Interviewer: The nanobody covers a surface of a DUF2835 family protein made mostly of strands, where hydrophobic side chains lie among arginines and a lysine.

The target sequence is: MRDEESICRIIFQINLERQDMENYYAGRLTRFAGLSEDGRRVVLPASAFRPFVTESGVHGRFELVYQLTEKRIVSLRRLAPNSD

The starting binder is: DVQLVESGGGLVQPGGSLRLSCAASGRPLSDYVNGWFRQAPGKAREFVVAIIDEDFTVDAVSLEGRFTISRDNAKNTVYLQINSLRPEDTAVYYCASIPSDSDFYSLDVDGMDYWGQGTLVTVSS

Computed backbone of the complex, before any changes:
């Protein structure tokens, strides 16, 4: 097996306003961009954030776990802000 | 699969503007996320801007909108417009691409699959 399909973790911030969510529901916005804590830009499908949508949009600090070679999402979860 | 060739680099004055081109062959650029990176002398290659689709671009926050990407699908060419050039913009500029069917995109050097050879931009100091 390849190096067990290296599992990587990236922590990033998302701030999507209500207008962005309206664009998502209308089908005009299909992807969201975030900024990782180490300065990288990450782009994920909007559908991945569905569990986190509120009336004010999607806000917070998120952890993405992914398979490096296959570029496949393993998990996405919201983290507590600066809880450590 | 796709071959990328950058052009348009050269010597420019501070405050000037420059447009770089990235001509693709082998596959249509519309099947890819396309981006520009740069590498200043003695520094790591860094992300500048990418076009995810016709209405969605993502740029490096630190560059504050001086860099604009566009794509002409009929010419299979992606462009980088650089405005208000500064000496710190001196770098080799690279065109890069990822197939658009990935679950997510990490817009960094390790996240890109295809690269051009680069074109040098020198801004006089």
């Amino acid at each position: 097996m390849r190096d067990e399909e290296s599992i990587c973790r990236i922590i990033f911030q998302i701030n999507l306003e209500r207008q962005d969510m309206e664009n998502y529901y209308a089908g005009r916005l299909t992807r969201f961009a975030g900024l990782s804590e180490d300065g990288r830009r990450v782009v994920l499908p909007a559908s991945a954030f569905r569990p986190f949508v509120t009336e004010s949009g999607v806000h917070g600090r998120f952890e993405l776990v992914y398979q490096l070679t296959e570029k496949r999402i393993v998990s996405l979860r919201r983290l507590a802000p600066n809880s450590d | 699969d796709v071959q990328l060739v950058e052009s348009g680099g050269g010597l420019v004055q501070p405050g000037g503007s420059l447009r770089l081109s990235c001509a693709a062959s082998g596959r249509p650029l519309s099947d890819y996320v396309n981006g520009w990176f740069r590498q200043a002398p003695g520094k790591a290659r860094e992300f500048v801007v990418a076009i995810i689709d016709e209405d969605f671009t993502v740029d490096a926050v630190s560059l504050e909108g001086r860099f604009t990407i566009s794509r002409d699908n009929a010419k299979n060419t992606v462009y980088l417009q650089i405005n208000s050039l500064r000496p710190e913009d001196t770098a080799v500029y690279y065109c890069a691409s990822i197939p658009s069917d990935s679950d997510f995109y990490s817009l960094d050097v390790d996240g890109m699959d295809y690269w051009g050879q680069g074109t040098l931009v020198t801004v006089s100091s």

How do they meet?

Designer: All structures and binding outcomes here are computed predictions, not measurements. Numbering is sequential along each chain, without an antibody scheme. The binder's CDR3 loop pairs its backbone with target Arg41 and Val43, and also reaches target Arg40, Tyr66 and Ile73. CDR2 lies against target Arg31, Ala33, Arg41 and Val43.

Interviewer: What does Glu54Asp do, at a CDR2 position with no lasting target contact?

Designer: The predicted effect is neutral, so the starting design remains the incumbent, our best so far. The shorter acid makes no lasting contact either.

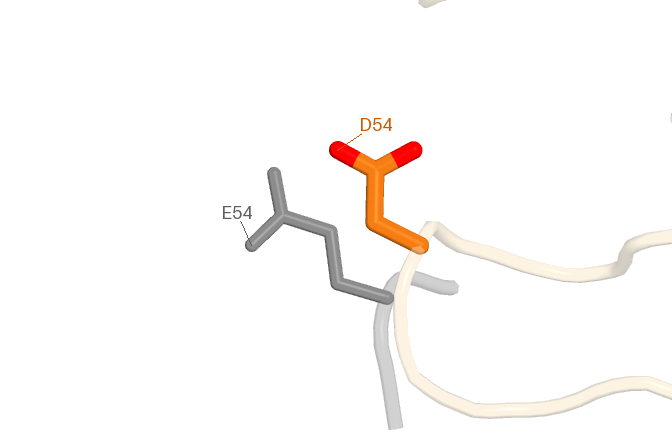
Glu54Asp is shown with the old side chain gray and the new one orange; target residues, otherwise blue, are too distant to appear. The close-ups each come from a single predicted structure, whose polar contacts are dashed; a bond that most other predictions lack is treated as absent in the text.

Interviewer: In CDR3, Ser102 rests against target Lys71. What about Ser102Ala?

Designer: It is computed to be neutral and is not kept. Alanine holds the same contact, suggesting that the hydroxyl adds little.

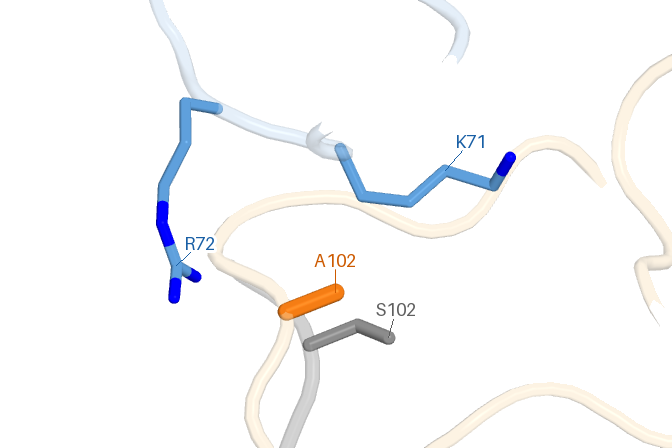
Ser102Ala is shown with target Lys71 and Arg72.

Interviewer: Asn34, in CDR1, has no stable contact with the target. How does Asn34Met fare?

Designer: The predicted effect is positive, and this mutant becomes the incumbent. Methionine has no stable target contact either, and binder Leu107 loses its contact with target Val43, so the contacts do not explain the gain.

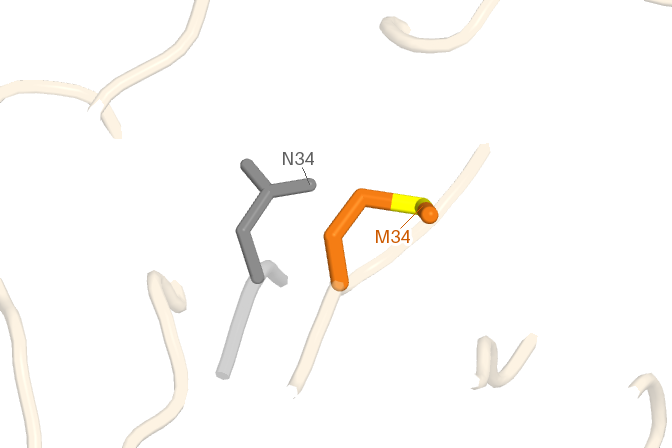
Asn34Met is shown with no target residue near enough to draw.

Interviewer: Asp103 in CDR3 touches target Arg72 and Ile73 and hydrogen-bonds to the backbones of Lys71 and Ile73. What happens with Asp103Glu?

Designer: The change is computed to be favorable and is carried forward. Glutamate retains those contacts and adds a hydrogen bond from its backbone to target Arg31, while binder Phe56 meets target Ala33. The extra length may let the acid hold on while the loop settles more comfortably.

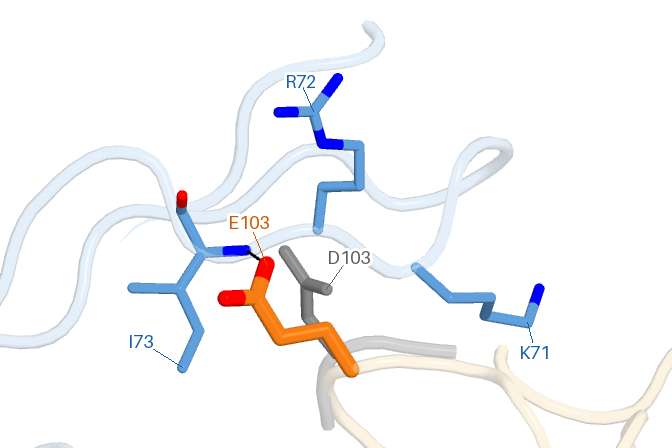
Asp103Glu is shown with target Lys71, Arg72 and Ile73.

Interviewer: And Glu103Leu, replacing the glutamate that makes those contacts?

Designer: The predicted effect is strongly negative, so glutamate stays. Leucine only grazes the target, and the hydrogen bonds disappear. This site probably prefers an acid, which can accept a bond from the target backbone and complement the positive charges nearby.

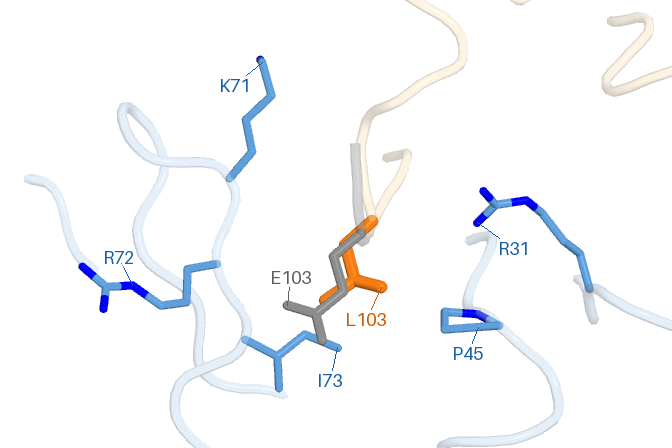
Glu103Leu is shown with target Arg31, Pro45, Lys71, Arg72 and Ile73.

Interviewer: Ser106 in CDR3 just brushes target Arg41 and Tyr66. What comes of Ser106Ile?

Designer: It is computed to be favorable, giving a new incumbent. Isoleucine nestles against target Ile10, Arg40 and Tyr66. Binder Ile52 gains contact with target Arg31, although CDR3 loses hydrogen bonds to that arginine. Burying more nonpolar surface probably outweighs the loss.

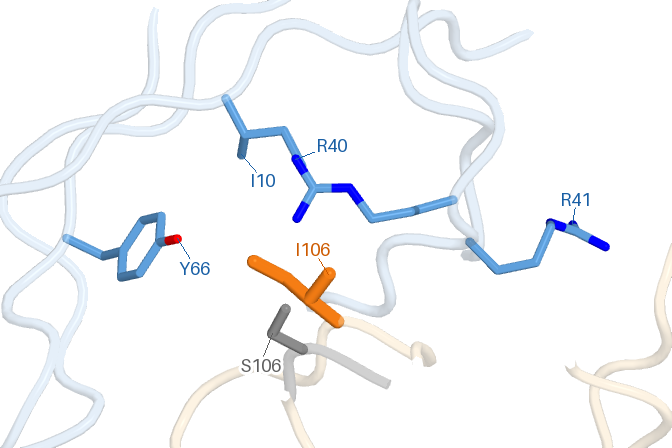
Ser106Ile is shown with target Ile10, Arg40, Arg41 and Tyr66.

Interviewer: Phe104 in CDR3 sits among target Leu44, Leu64, Tyr66, Lys71, Arg72 and Ile73. What about Phe104Ser?

Designer: Its predicted effect is negative, and the incumbent stands. Serine hydrogen-bonds to the target backbone at Val43 and Lys71, but of the ring's packing contacts only Ile73 remains. The new bonds apparently cannot make up for emptying a largely hydrophobic pocket.

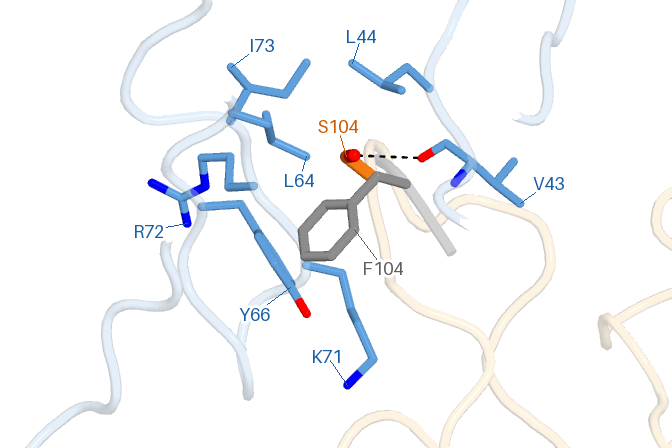
Phe104Ser is shown with target Val43, Leu44, Leu64, Tyr66, Lys71 and Ile73.

Interviewer: Tyr105 in CDR3 leans on target Val43 and pairs with it backbone to backbone. What does Tyr105Ile do?

Designer: The prediction is essentially unchanged, so tyrosine stays. Isoleucine loses the packing but preserves the backbone bond, which may matter more than the ring.

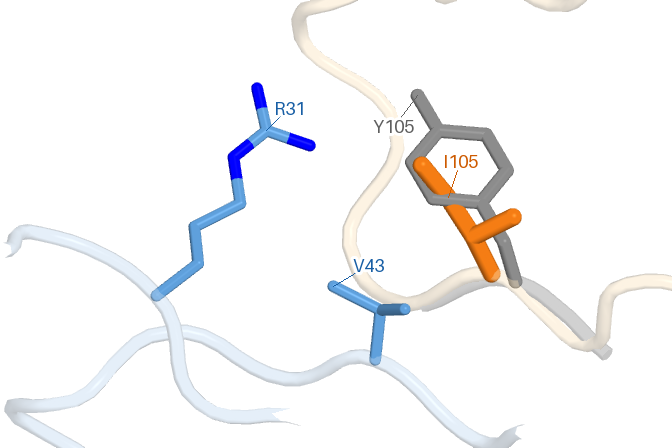
Tyr105Ile is shown with target Arg31 and Val43.

Interviewer: How about Ile106Leu, where the binder meets target Ile10, Arg40 and Tyr66?

Designer: That mutant is computed to be neutral and is set aside. Leucine touches those residues only lightly, so hydrophobic character may count for more than exact fit.

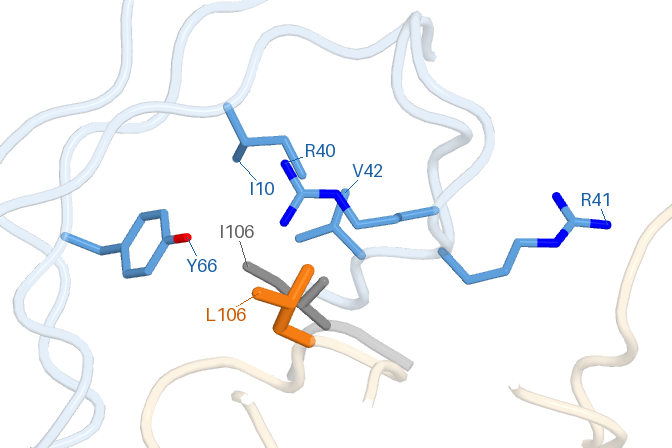
Ile106Leu is shown with target Ile10, Arg40, Arg41, Val42 and Tyr66.

Interviewer: Asp53 in CDR2 forms a salt bridge with target Arg31. What follows from Asp53Trp?

Designer: The change is computed to be unfavorable and is dropped. Tryptophan finds no steady partner, and binder Ser102 parts from target Lys71. The bridge is gone, but the cost may instead come from fitting a bulky ring into a polar spot.

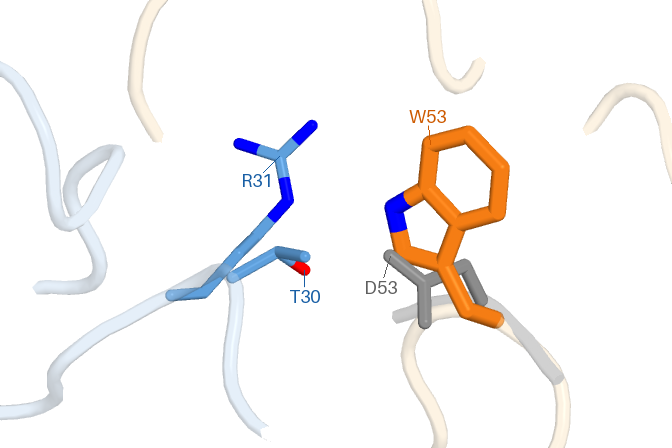
Asp53Trp is shown with target Thr30 and Arg31.

Interviewer: What about Tyr105Asp, at the binder residue paired with target Val43?

Designer: The predicted effect is strongly negative, leaving the incumbent in place. Aspartate loses even the backbone bond, and the binder shifts. Binder Phe47, Phe56 and Val58 lose contacts, although its Asp59 gains a salt bridge to target Arg41. A charge beside the target's valine probably disrupts the pairing that tyrosine and isoleucine both support.

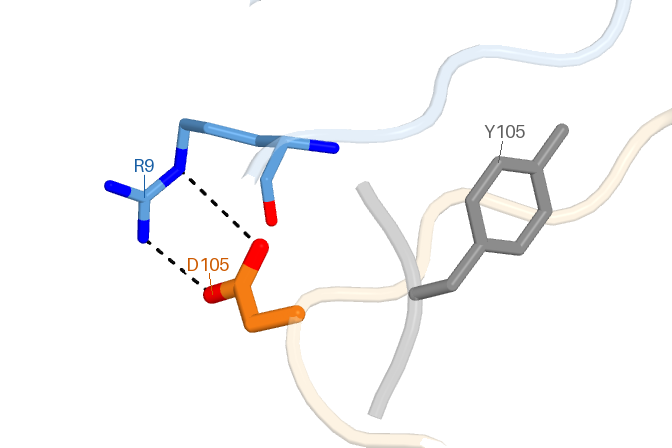
Tyr105Asp is shown near target Arg9, with the old binder laid onto the new pose.

Interviewer: Phe104Tyr adds a hydroxyl to the ring beside target Leu44, Leu64 and Tyr66. How does it fare?

Designer: It is computed to be neutral, and phenylalanine stays. On the target, tyrosine keeps Tyr66, Lys71, Arg72 and Ile73, gives up the leucines and hydrogen-bonds to the backbone of Gln67. Either aromatic ring seems to serve.

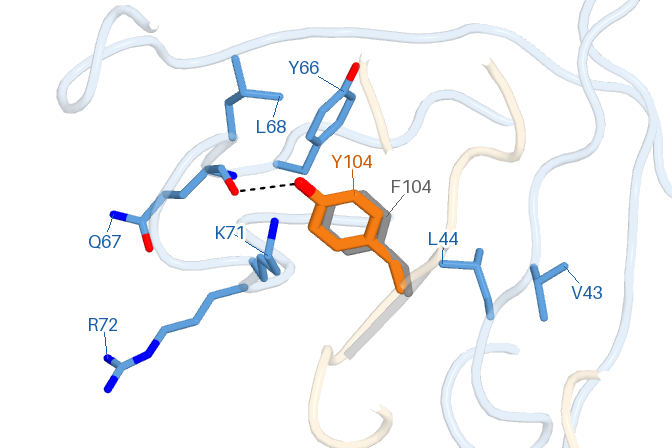
Phe104Tyr is shown with target Leu44, Tyr66, Gln67, Lys71 and Arg72.

Interviewer: And Asp53Gln, at the binder's salt bridge to target Arg31?

Designer: The predicted effect is neutral, so the incumbent holds. Glutamine merely skims the arginine. The bridge therefore looks dispensable, which points to bulk or hydrophobicity as tryptophan's problem.

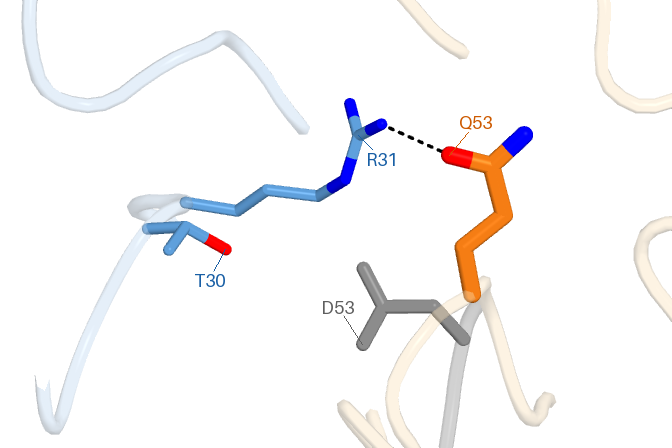
Asp53Gln is shown with target Thr30 and Arg31.

Interviewer: What happens with Ser102Arg, where the binder touches target Lys71?

Designer: It is computed to be neutral and is not adopted. Arginine still lies against the lysine despite their like charges, though binder Glu103 loses contact with target Arg72. Perhaps the charged tips can turn toward solvent.

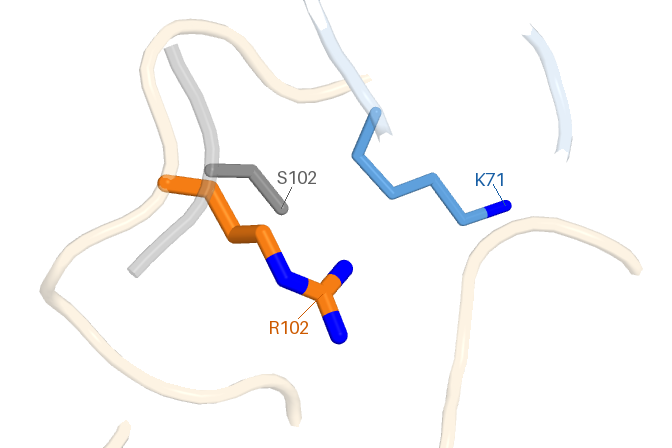
Ser102Arg is shown with target Lys71.

Interviewer: Ile106Glu replaces the side chain lying against target Ile10, Arg40 and Tyr66. What is the result?

Designer: This mutant is computed to be strongly unfavorable, so isoleucine remains. Glutamate forms a salt bridge with target Arg40 and a hydrogen bond to Tyr66, but the nonpolar packing goes, as does binder Asp59's backbone bond to target Arg41. The polar contacts probably fail to repay the cost of stripping water from a charge.

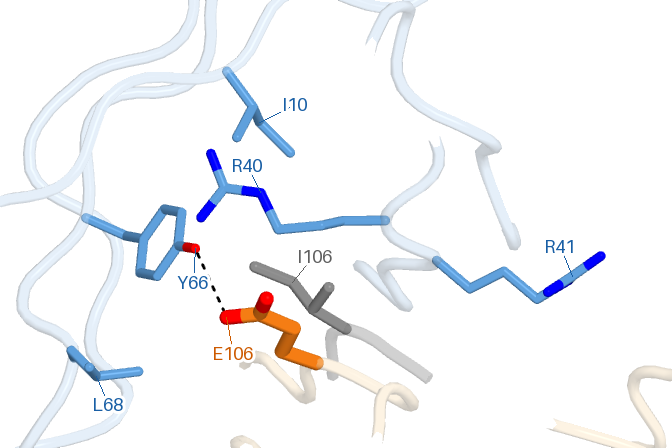
Ile106Glu is shown with target Ile10, Arg40, Arg41, Tyr66 and Leu68.

Interviewer: Binder Glu103 touches target Arg72 and Ile73 and bonds to the latter's backbone. What does Glu103Arg do?

Designer: The predicted effect is negative, and glutamate is retained. Arginine makes only glancing contacts and loses that bond. Like leucine, its side chain cannot accept a hydrogen bond, which supports the inference that an acid suits this site.

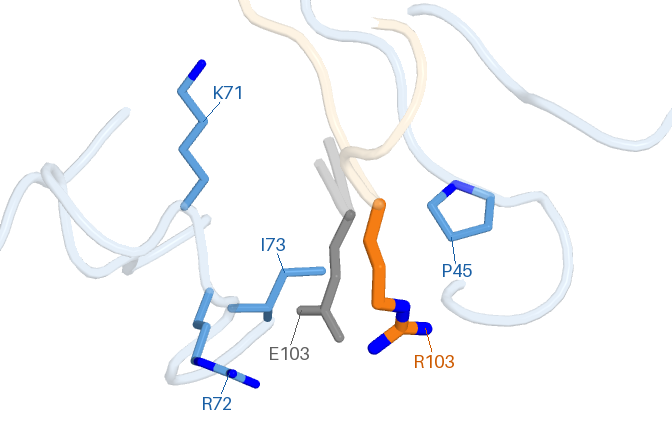
Glu103Arg is shown with target Pro45, Lys71, Arg72 and Ile73.

Interviewer: How does Ser102Met fare, at the contact with target Lys71?

Designer: Its predicted effect is neutral, so serine stays. Methionine keeps the contact and adds a hydrogen bond from its backbone to target Arg31. With alanine and arginine also tolerated, the side chain here seems to matter little.

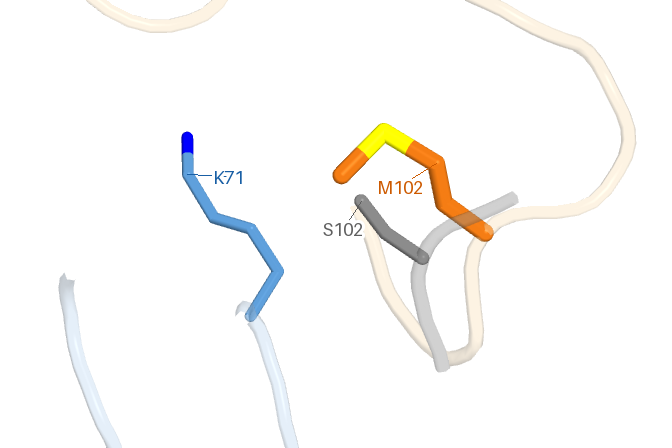
Ser102Met is shown with target Lys71.

Interviewer: Which design is best overall?

Designer: The incumbent carrying Asn34Met/Asp103Glu/Ser106Ile is computed to be far more favorable than the start, and its interface is predicted with confidence.

Its sequence is: DVQLVESGGGLVQPGGSLRLSCAASGRPLSDYVMGWFRQAPGKAREFVVAIIDEDFTVDAVSLEGRFTISRDNAKNTVYLQINSLRPEDTAVYYCASIPSDSEFYILDVDGMDYWGQGTLVTVSS

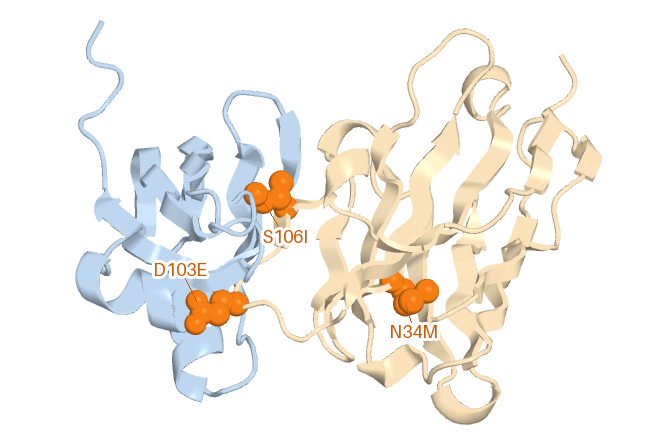
The final complex is shown with the target pale blue, the binder pale orange and the Asn34Met/Asp103Glu/Ser106Ile side chains as orange spheres.

Interviewer: What does this target want from a binder?

Designer: The predictions favor a CDR3 whose residues 105 and 107 pair with the target backbone at Val43 and Arg41. In the binder, they favor an acid at 103, preferably glutamate, an aromatic ring at 104, a largely nonpolar residue such as tyrosine or isoleucine at 105, and isoleucine or leucine at 106. Methionine at 34 helps for reasons that remain unclear, while 102 accepts varied side chains.

Binder Phe47, Ile52, Phe56, Val58, Asp59 and Leu107 support the modelled interface, as does Asp108 through a salt bridge to target Arg40, but no mutant tests them.

The predictions argue against leucine or arginine at binder position 103, serine at 104, tryptophan at 53, and an acid at 105 or 106. Even on this arginine-rich surface, they favor negative charge only where it does not displace hydrophobic packing.